Engineer: The target is a DUF4399 domain-containing protein from Burkholderiales: MQLTTVFLRRAGVVIAGSLLAASAFAQSVSFVEPLDGATVSSPFKVKFAVKGMDVKPAGDMTAKTGHHHLLINKGAMKAGEMIPMDDMHLHFGKGQTETEVKLPPGQYTLTMQFANGAHQSYGPEWAKSIQVTVK

The starting binder is a nanobody of 121 residues: EVQLLESGGGLVQPGGSLRLSCAASGFSISDYQMSWVRQAPGKGPEWVSGIDPYTGITYYADSVKGRFTISRDNSKNTLYLQMNSLRAEDTAVYYCARHDDSLATPGGDYRGQGTLVTVSS

A model of the two together, with the target as the first chain:
Amino acid sequence: MQLTTVFLRRAGVVIAGSLLAASAFAQSVSFVEPLDGATVSSPFKVKFAVKGMDVKPAGDMTAKTGHHHLLINKGAMKAGEMIPMDDMHLHFGKGQTETEVKLPPGQYTLTMQFANGAHQSYGPEWAKSIQVTVK
Amino acid sequence: EVQLLESGGGLVQPGGSLRLSCAASGFSISDYQMSWVRQAPGKGPEWVSGIDPYTGITYYADSVKGRFTISRDNSKNTLYLQMNSLRAEDTAVYYCARHDDSLATPGGDYRGQGTLVTVSS
Repeated sequence: MQLTTVFLRRAGVVIAGSLLAASAFAQSVSFVEPLDGATVSSPFKVKFAVKGMDVKPAGDMTAKTGHHHLLINKGAMKAGEMIPMDDMHLHFGKGQTETEVKLPPGQYTLTMQFANGAHQSYGPEWAKSIQVTVK
Repeated sequence: EVQLLESGGGLVQPGGSLRLSCAASGFSISDYQMSWVRQAPGKGPEWVSGIDPYTGITYYADSVKGRFTISRDNSKNTLYLQMNSLRAEDTAVYYCARHDDSLATPGGDYRGQGTLVTVSS
């Protein structure tokens, strides 16, 4: 069982693949909608939530705050990595927690990535991916 | 109606400079995420630089960091890209793009027709 470096063997015993998922669950981002595996029509609503940090607009560098980024057919980004503003990385810099998304018909991986006020990723622990089909 | 009109492209020698402009109409550029995207011949689009709405915080691709500067003049409703220390690999058609937070669309919801930059001796 692997845990964080500091208490690898002590705390991890109880966590058998397991209770650290509860930690990620308690400190992570999620899609309120759509649900993983959903079939949707374009445009479709995306609602996001974060637990363990507060949502603030871009530019606000207050600790434990950030805003959501929707990554299209991209996975979670490394901590500290700056999120590009291109076709596959959508920024919600006003601190909004829902938007409509327009995509052509097809299958997509949608990743919600939380990032600080300078658009730097908080890393994979602050990301969630789902699969959607757009009809 | 929304329009984006790029200008300022041309032929320049390696090490040279150009300043691109993107005149926007039909919306205020301070209300939207704006970006520069380039497309070299035979290649897919590449994000170059972006600027946030309201705050105006700027971002750059690693390939241009330290050489290019995005800026805007809200009173002229115009986005700029100052390109310094140009290299042959900077040769591309450069587009400005608008991104709408209320209806997210890959590639933004509007993009101009582009301006060609050719870096060649």

Where do they meet?

Analyst: The structures and binding outcomes here are all computed predictions, not measurements. Numbering runs sequentially along each chain and follows no antibody scheme.

The site mixes strands and loops. The binder's CDR3 pairs its backbone with target Glu100 and Lys102 and reaches target Asp87. CDR2 meets target Met82, Lys94 and His119, while the binder's Gln33 and framework Trp47 rest against target Met85.

Engineer: Binder Gly107 makes a backbone hydrogen bond to target Asp87. Would G107W be a gain or a loss for binding?

Analyst: A predicted loss. No reliable bound arrangement emerges, so the tryptophan's contacts are unknown. Glycine takes little room and allows unusual backbone angles, and the loop may need either property.

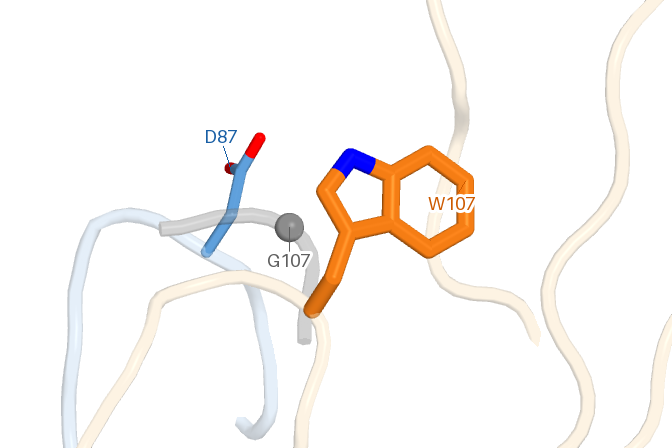
G107W beside target Asp87, with the old side chain in gray, the new one in orange and target residues in blue. Each close-up shows one of several predicted models, with close polar atoms joined by dashes; the text goes by what most predictions agree on, which may be fewer bonds.

Engineer: Binder Pro106 sits against target Ile72, Asp87 and Leu103. Say whether P106I raises binding.

Analyst: It doesn't; it is predicted to lower it. The binder cannot be placed with confidence. Isoleucine is also hydrophobic, so the missing feature may be proline's ring, which restrains the backbone.

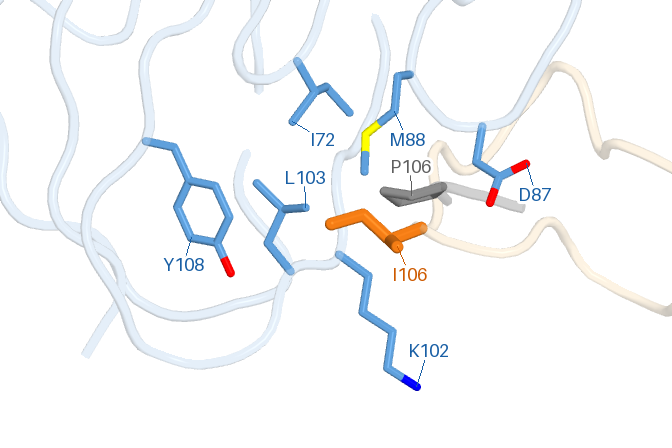
P106I with target Ile72, Asp87, Met88 and Leu103.

Engineer: Binder Ile51, in CDR2, only grazes target Met85. After I51M, how well does the nanobody bind?

Analyst: Probably about as well as before, by the prediction. Methionine also just brushes Met85. Elsewhere, binder Arg111 gains a salt bridge to target Asp87 and binder Pro106 loses target Ile72. Position 51 seems peripheral, and the mutation is not kept.

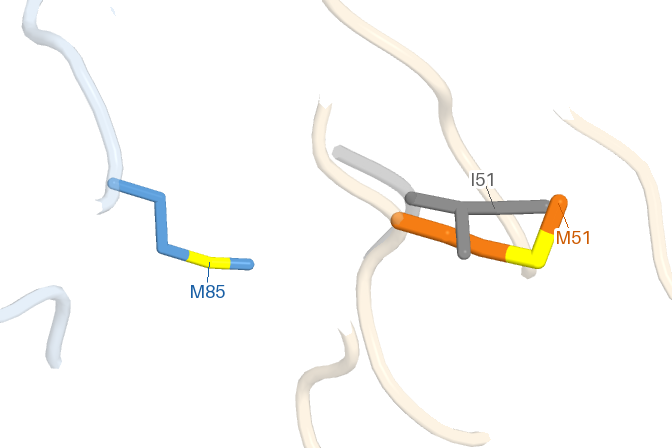
I51M beside target Met85.

Engineer: Binder Thr55, also in CDR2, lightly touches target Ala58. With T55D, would the binder hold on more firmly?

Analyst: No, it is expected to hold about as firmly. Aspartate hydrogen-bonds to target His119, but binder Trp47, Ile57 and Leu103 lose their respective contacts with target Pro84, Gly59 and Lys102. These changes may cancel, and Thr55 stays.

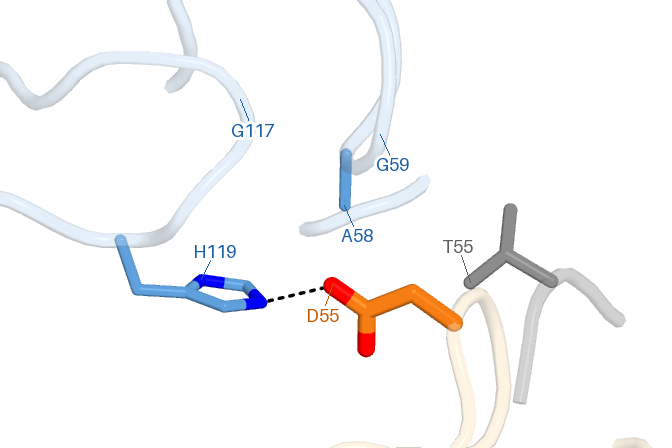
T55D with target Ala58, Gly59, Gly117 and His119.

Engineer: Back at binder Gly107, with its backbone bond to target Asp87, what is the expected effect of G107R?

Analyst: It is expected to diminish binding. Arginine could in principle pair with the aspartate, but there is no trustworthy pose to show that. Crowding or backbone strain is plausible.

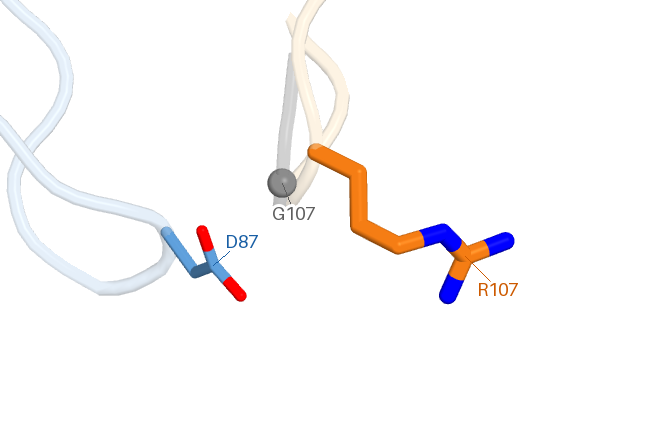
G107R beside target Asp87.

Engineer: Asparagine is a smaller replacement for that glycine next to target Asp87. Gain, loss or no change from G107N?

Analyst: A predicted loss, again with the pose uncertain. Aromatic, charged and small polar replacements all fare worse, which suggests that the loop depends on glycine itself. The starting sequence is still the working design.

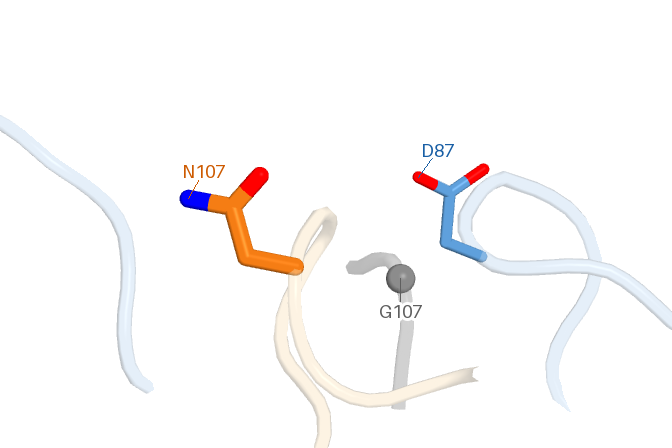
G107N beside target Asp87.

Engineer: Binder Tyr59, in CDR2, lies against target Met82, Ala118 and His119 and hydrogen-bonds to that histidine. Would Y59M be a gain or a loss?

Analyst: A large predicted gain, and this becomes the working design. Methionine gives up the hydrogen bond but lies along target Met82, Ile83, Pro84 and Met85 while still touching His119. A flexible, nonpolar chain probably fits this hydrophobic stretch better than a rigid ring does.

Other contacts shift too. Binder Tyr54 picks up target Ala58 and Gly93, and binder Ile57 trades target Gly59 for Ala118. Binder Trp47 loses target Pro84, and binder Ala104 loses target Val101.

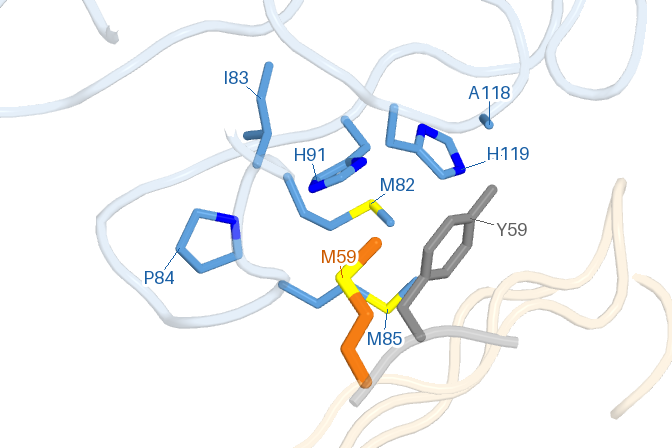
Y59M with target Met82, Ile83, Pro84, Met85, Ala118 and His119.

Engineer: Binder Asp101, in CDR3, makes backbone hydrogen bonds to target Gln96 and Thr99. Say whether D101E raises binding.

Analyst: It does in the prediction, and it joins Y59M in the working design. Glutamate rests on target His91 and Phe92 and hydrogen-bonds to Gln96 and the backbone of Gly93 and Lys94, while keeping the Thr99 bond. Its extra methylene likely brings the same charge within reach of that loop. Binder Gln33 also gains a hydrogen bond to the backbone of target Met85, and binder Asp52 now touches that methionine.

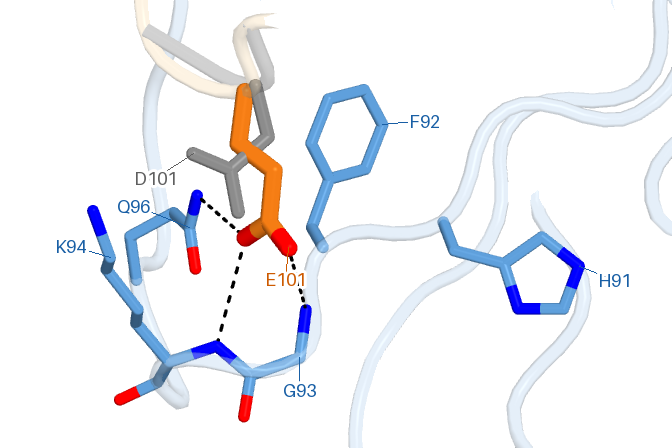
D101E with target His91, Phe92, Gly93, Lys94 and Gln96.

Engineer: The binder's own Leu103, in CDR3, now contacts target Pro43 and Glu100. After L103I, how well does it bind?

Analyst: About as well as before, according to the prediction. Isoleucine keeps target Glu100 and exchanges Pro43 for Lys102, apparently an even trade between similar side chains. Leucine stays.

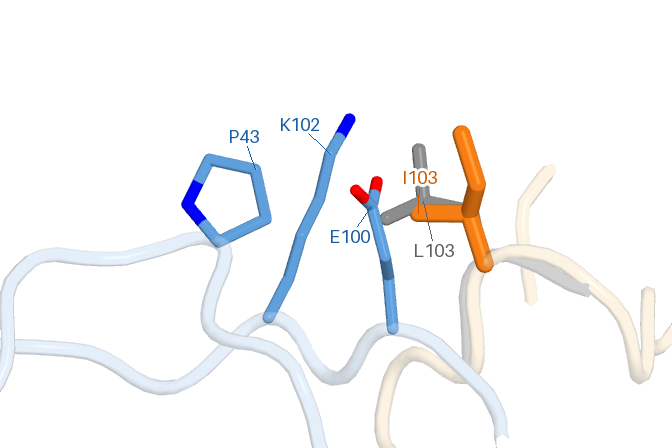
L103I with target Pro43, Glu100 and Lys102.

Engineer: In the working design, binder Pro106 leans on target Asp87 and Leu103. With P106R, would the binder hold on more firmly?

Analyst: No, it is predicted to hold far less firmly. Arginine keeps both contacts and adds target Met88. Binder Ala104 gains target Leu90 and Val101, while binder Leu103 loses target Pro43. These contacts don't explain such a drop. Since isoleucine also fares worse here, proline probably helps to shape the loop.

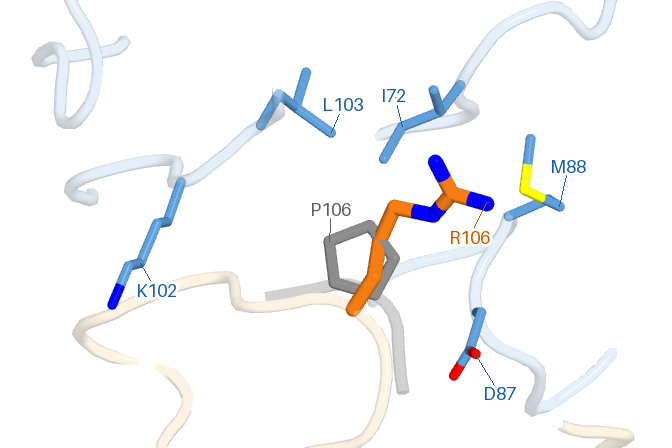
P106R with target Ile72, Asp87, Met88 and Leu103.

Engineer: Binder Tyr54, in CDR2, covers target Ala58, Gly93 and Lys94 and hydrogen-bonds to the Lys94 backbone. What is the expected effect of Y54R?

Analyst: It is expected to have essentially no effect. Arginine covers the same residues and bonds to the Gly93 backbone instead. Binder Thr55 settles against target Ala58, and binder Asp52 loses target Met85. Either long side chain with a polar tip seems to serve, and Tyr54 is retained.

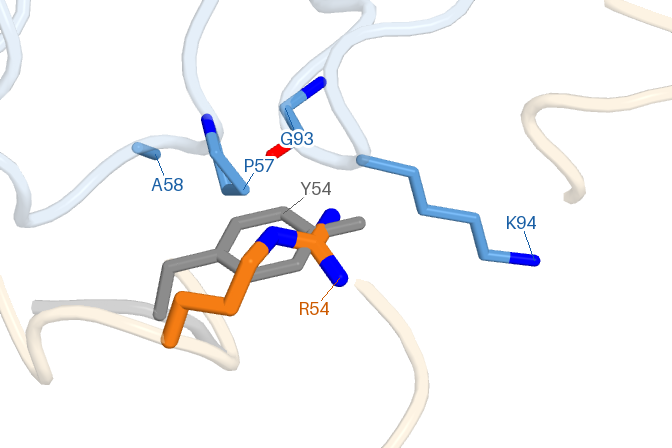
Y54R with target Pro57, Ala58, Gly93 and Lys94.

Engineer: Binder Ser102, in CDR3, bonds through its backbone to target Thr99 and Glu100. Gain, loss or no change from S102Y?

Analyst: No appreciable change is predicted, so the mutation is not carried forward. Tyrosine lies against target Lys94 and Gln96, keeping the Glu100 bond but not the one to Thr99. Binder Glu101 gains a backbone bond to target Gln96. Extra packing on these polar residues appears to add little.

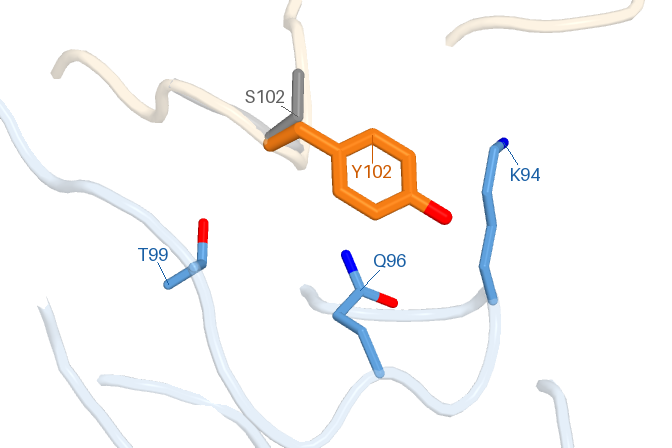
S102Y with target Lys94, Gln96 and Thr99.

Engineer: Binder Ile51 still only skims target Met85. With Y59M/D101E in place, would I51M be a gain or a loss?

Analyst: Neither one, as modelled. The contact stays marginal, which again suggests that this side chain contributes little to the interface. The working design is unchanged.

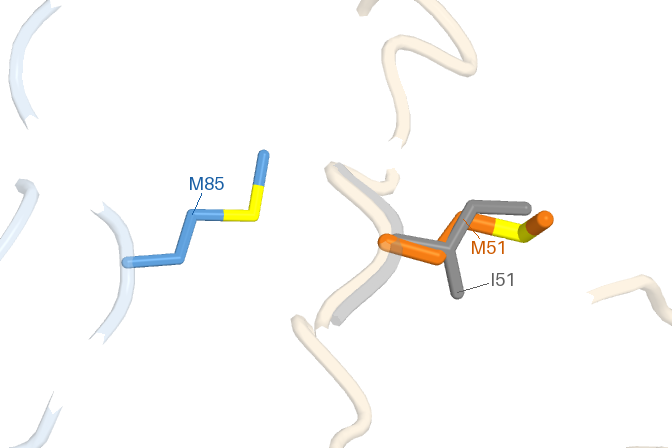
I51M with target Met85.

Engineer: Binder Glu101 touches target His91 and Phe92 and bonds to Gly93, Lys94, Gln96 and Thr99. Say whether E101Y raises binding.

Analyst: It doesn't; predicted binding falls sharply. Tyrosine touches His91 and makes backbone bonds to Gln96 and Thr99, but the Phe92 contact and the side-chain hydrogen bonds are gone. Aspartate lacks those bonds too, so this spot probably rewards a carboxylate with enough reach. Glu101 stays.

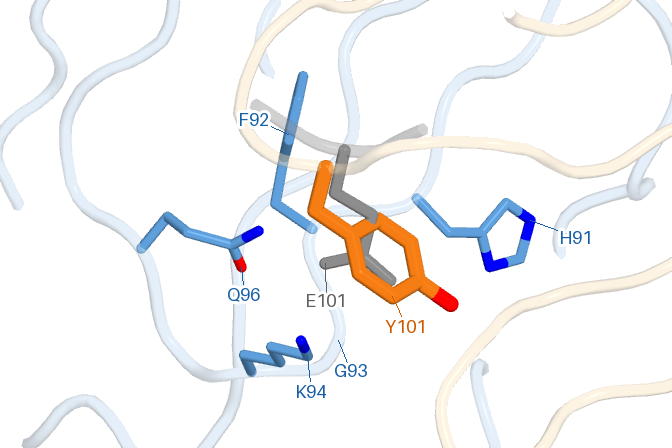
E101Y with target His91, Phe92, Gly93, Lys94 and Gln96.

Engineer: Binder Ser102 still has its backbone bonds to target Thr99 and Glu100. After S102D, how well does the nanobody bind?

Analyst: Probably better than before, by the prediction, and the mutation is kept. Aspartate preserves both bonds and adds a salt bridge to target Lys94. Tyrosine reaches the same lysine without benefit, so the complementary charge is the likely reason.

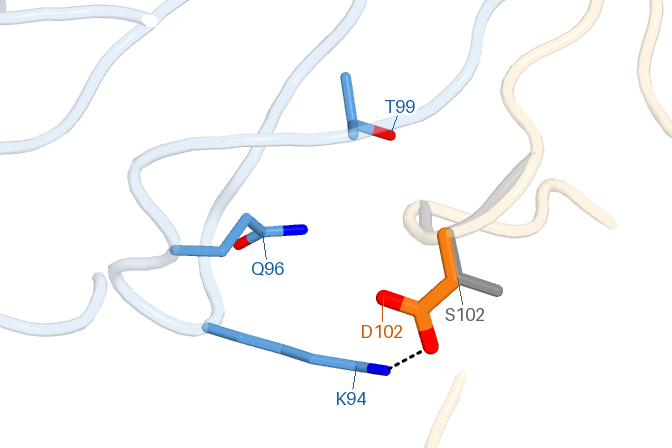
S102D with target Lys94, Gln96 and Thr99.

Engineer: Which design is best overall?

Analyst: Y59M/D101E/S102D, which is predicted to bind far better than the start and has a confidently modelled interface: EVQLLESGGGLVQPGGSLRLSCAASGFSISDYQMSWVRQAPGKGPEWVSGIDPYTGITMYADSVKGRFTISRDNSKNTLYLQMNSLRAEDTAVYYCARHDEDLATPGGDYRGQGTLVTVSS

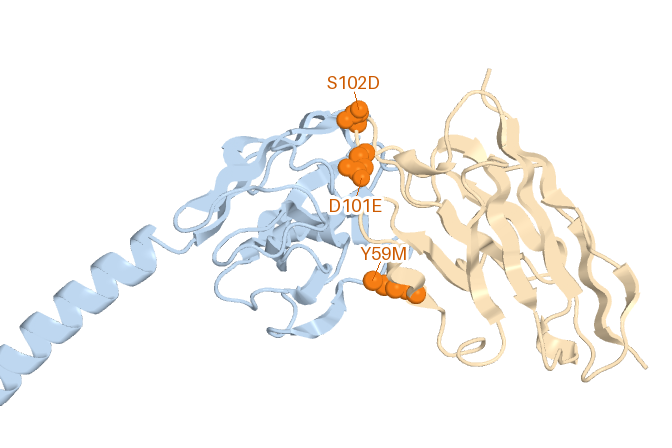
The whole final complex, with the target in pale blue, the binder in pale orange and the Y59M/D101E/S102D side chains as orange spheres.

Engineer: What does this target want from a binder?

Analyst: The predictions favor a flexible hydrophobic side chain, methionine, at binder position 59, lying along target Met82 to Met85. In CDR3 they favor glutamate at 101 to reach the backbone of target Gly93 and Lys94, and aspartate at 102 to pair with that lysine's charge. Around these, binder residues 102 and 104 bond backbone to backbone with the target, and binder Gln33 and Trp47 hold target Met85.

The substitutions tried at binder positions 51, 54, 55 and 103 make little predicted difference. The changes to avoid are tyrosine at 101 and replacement of Pro106 or Gly107, which probably give CDR3 the shape it needs beside target Asp87.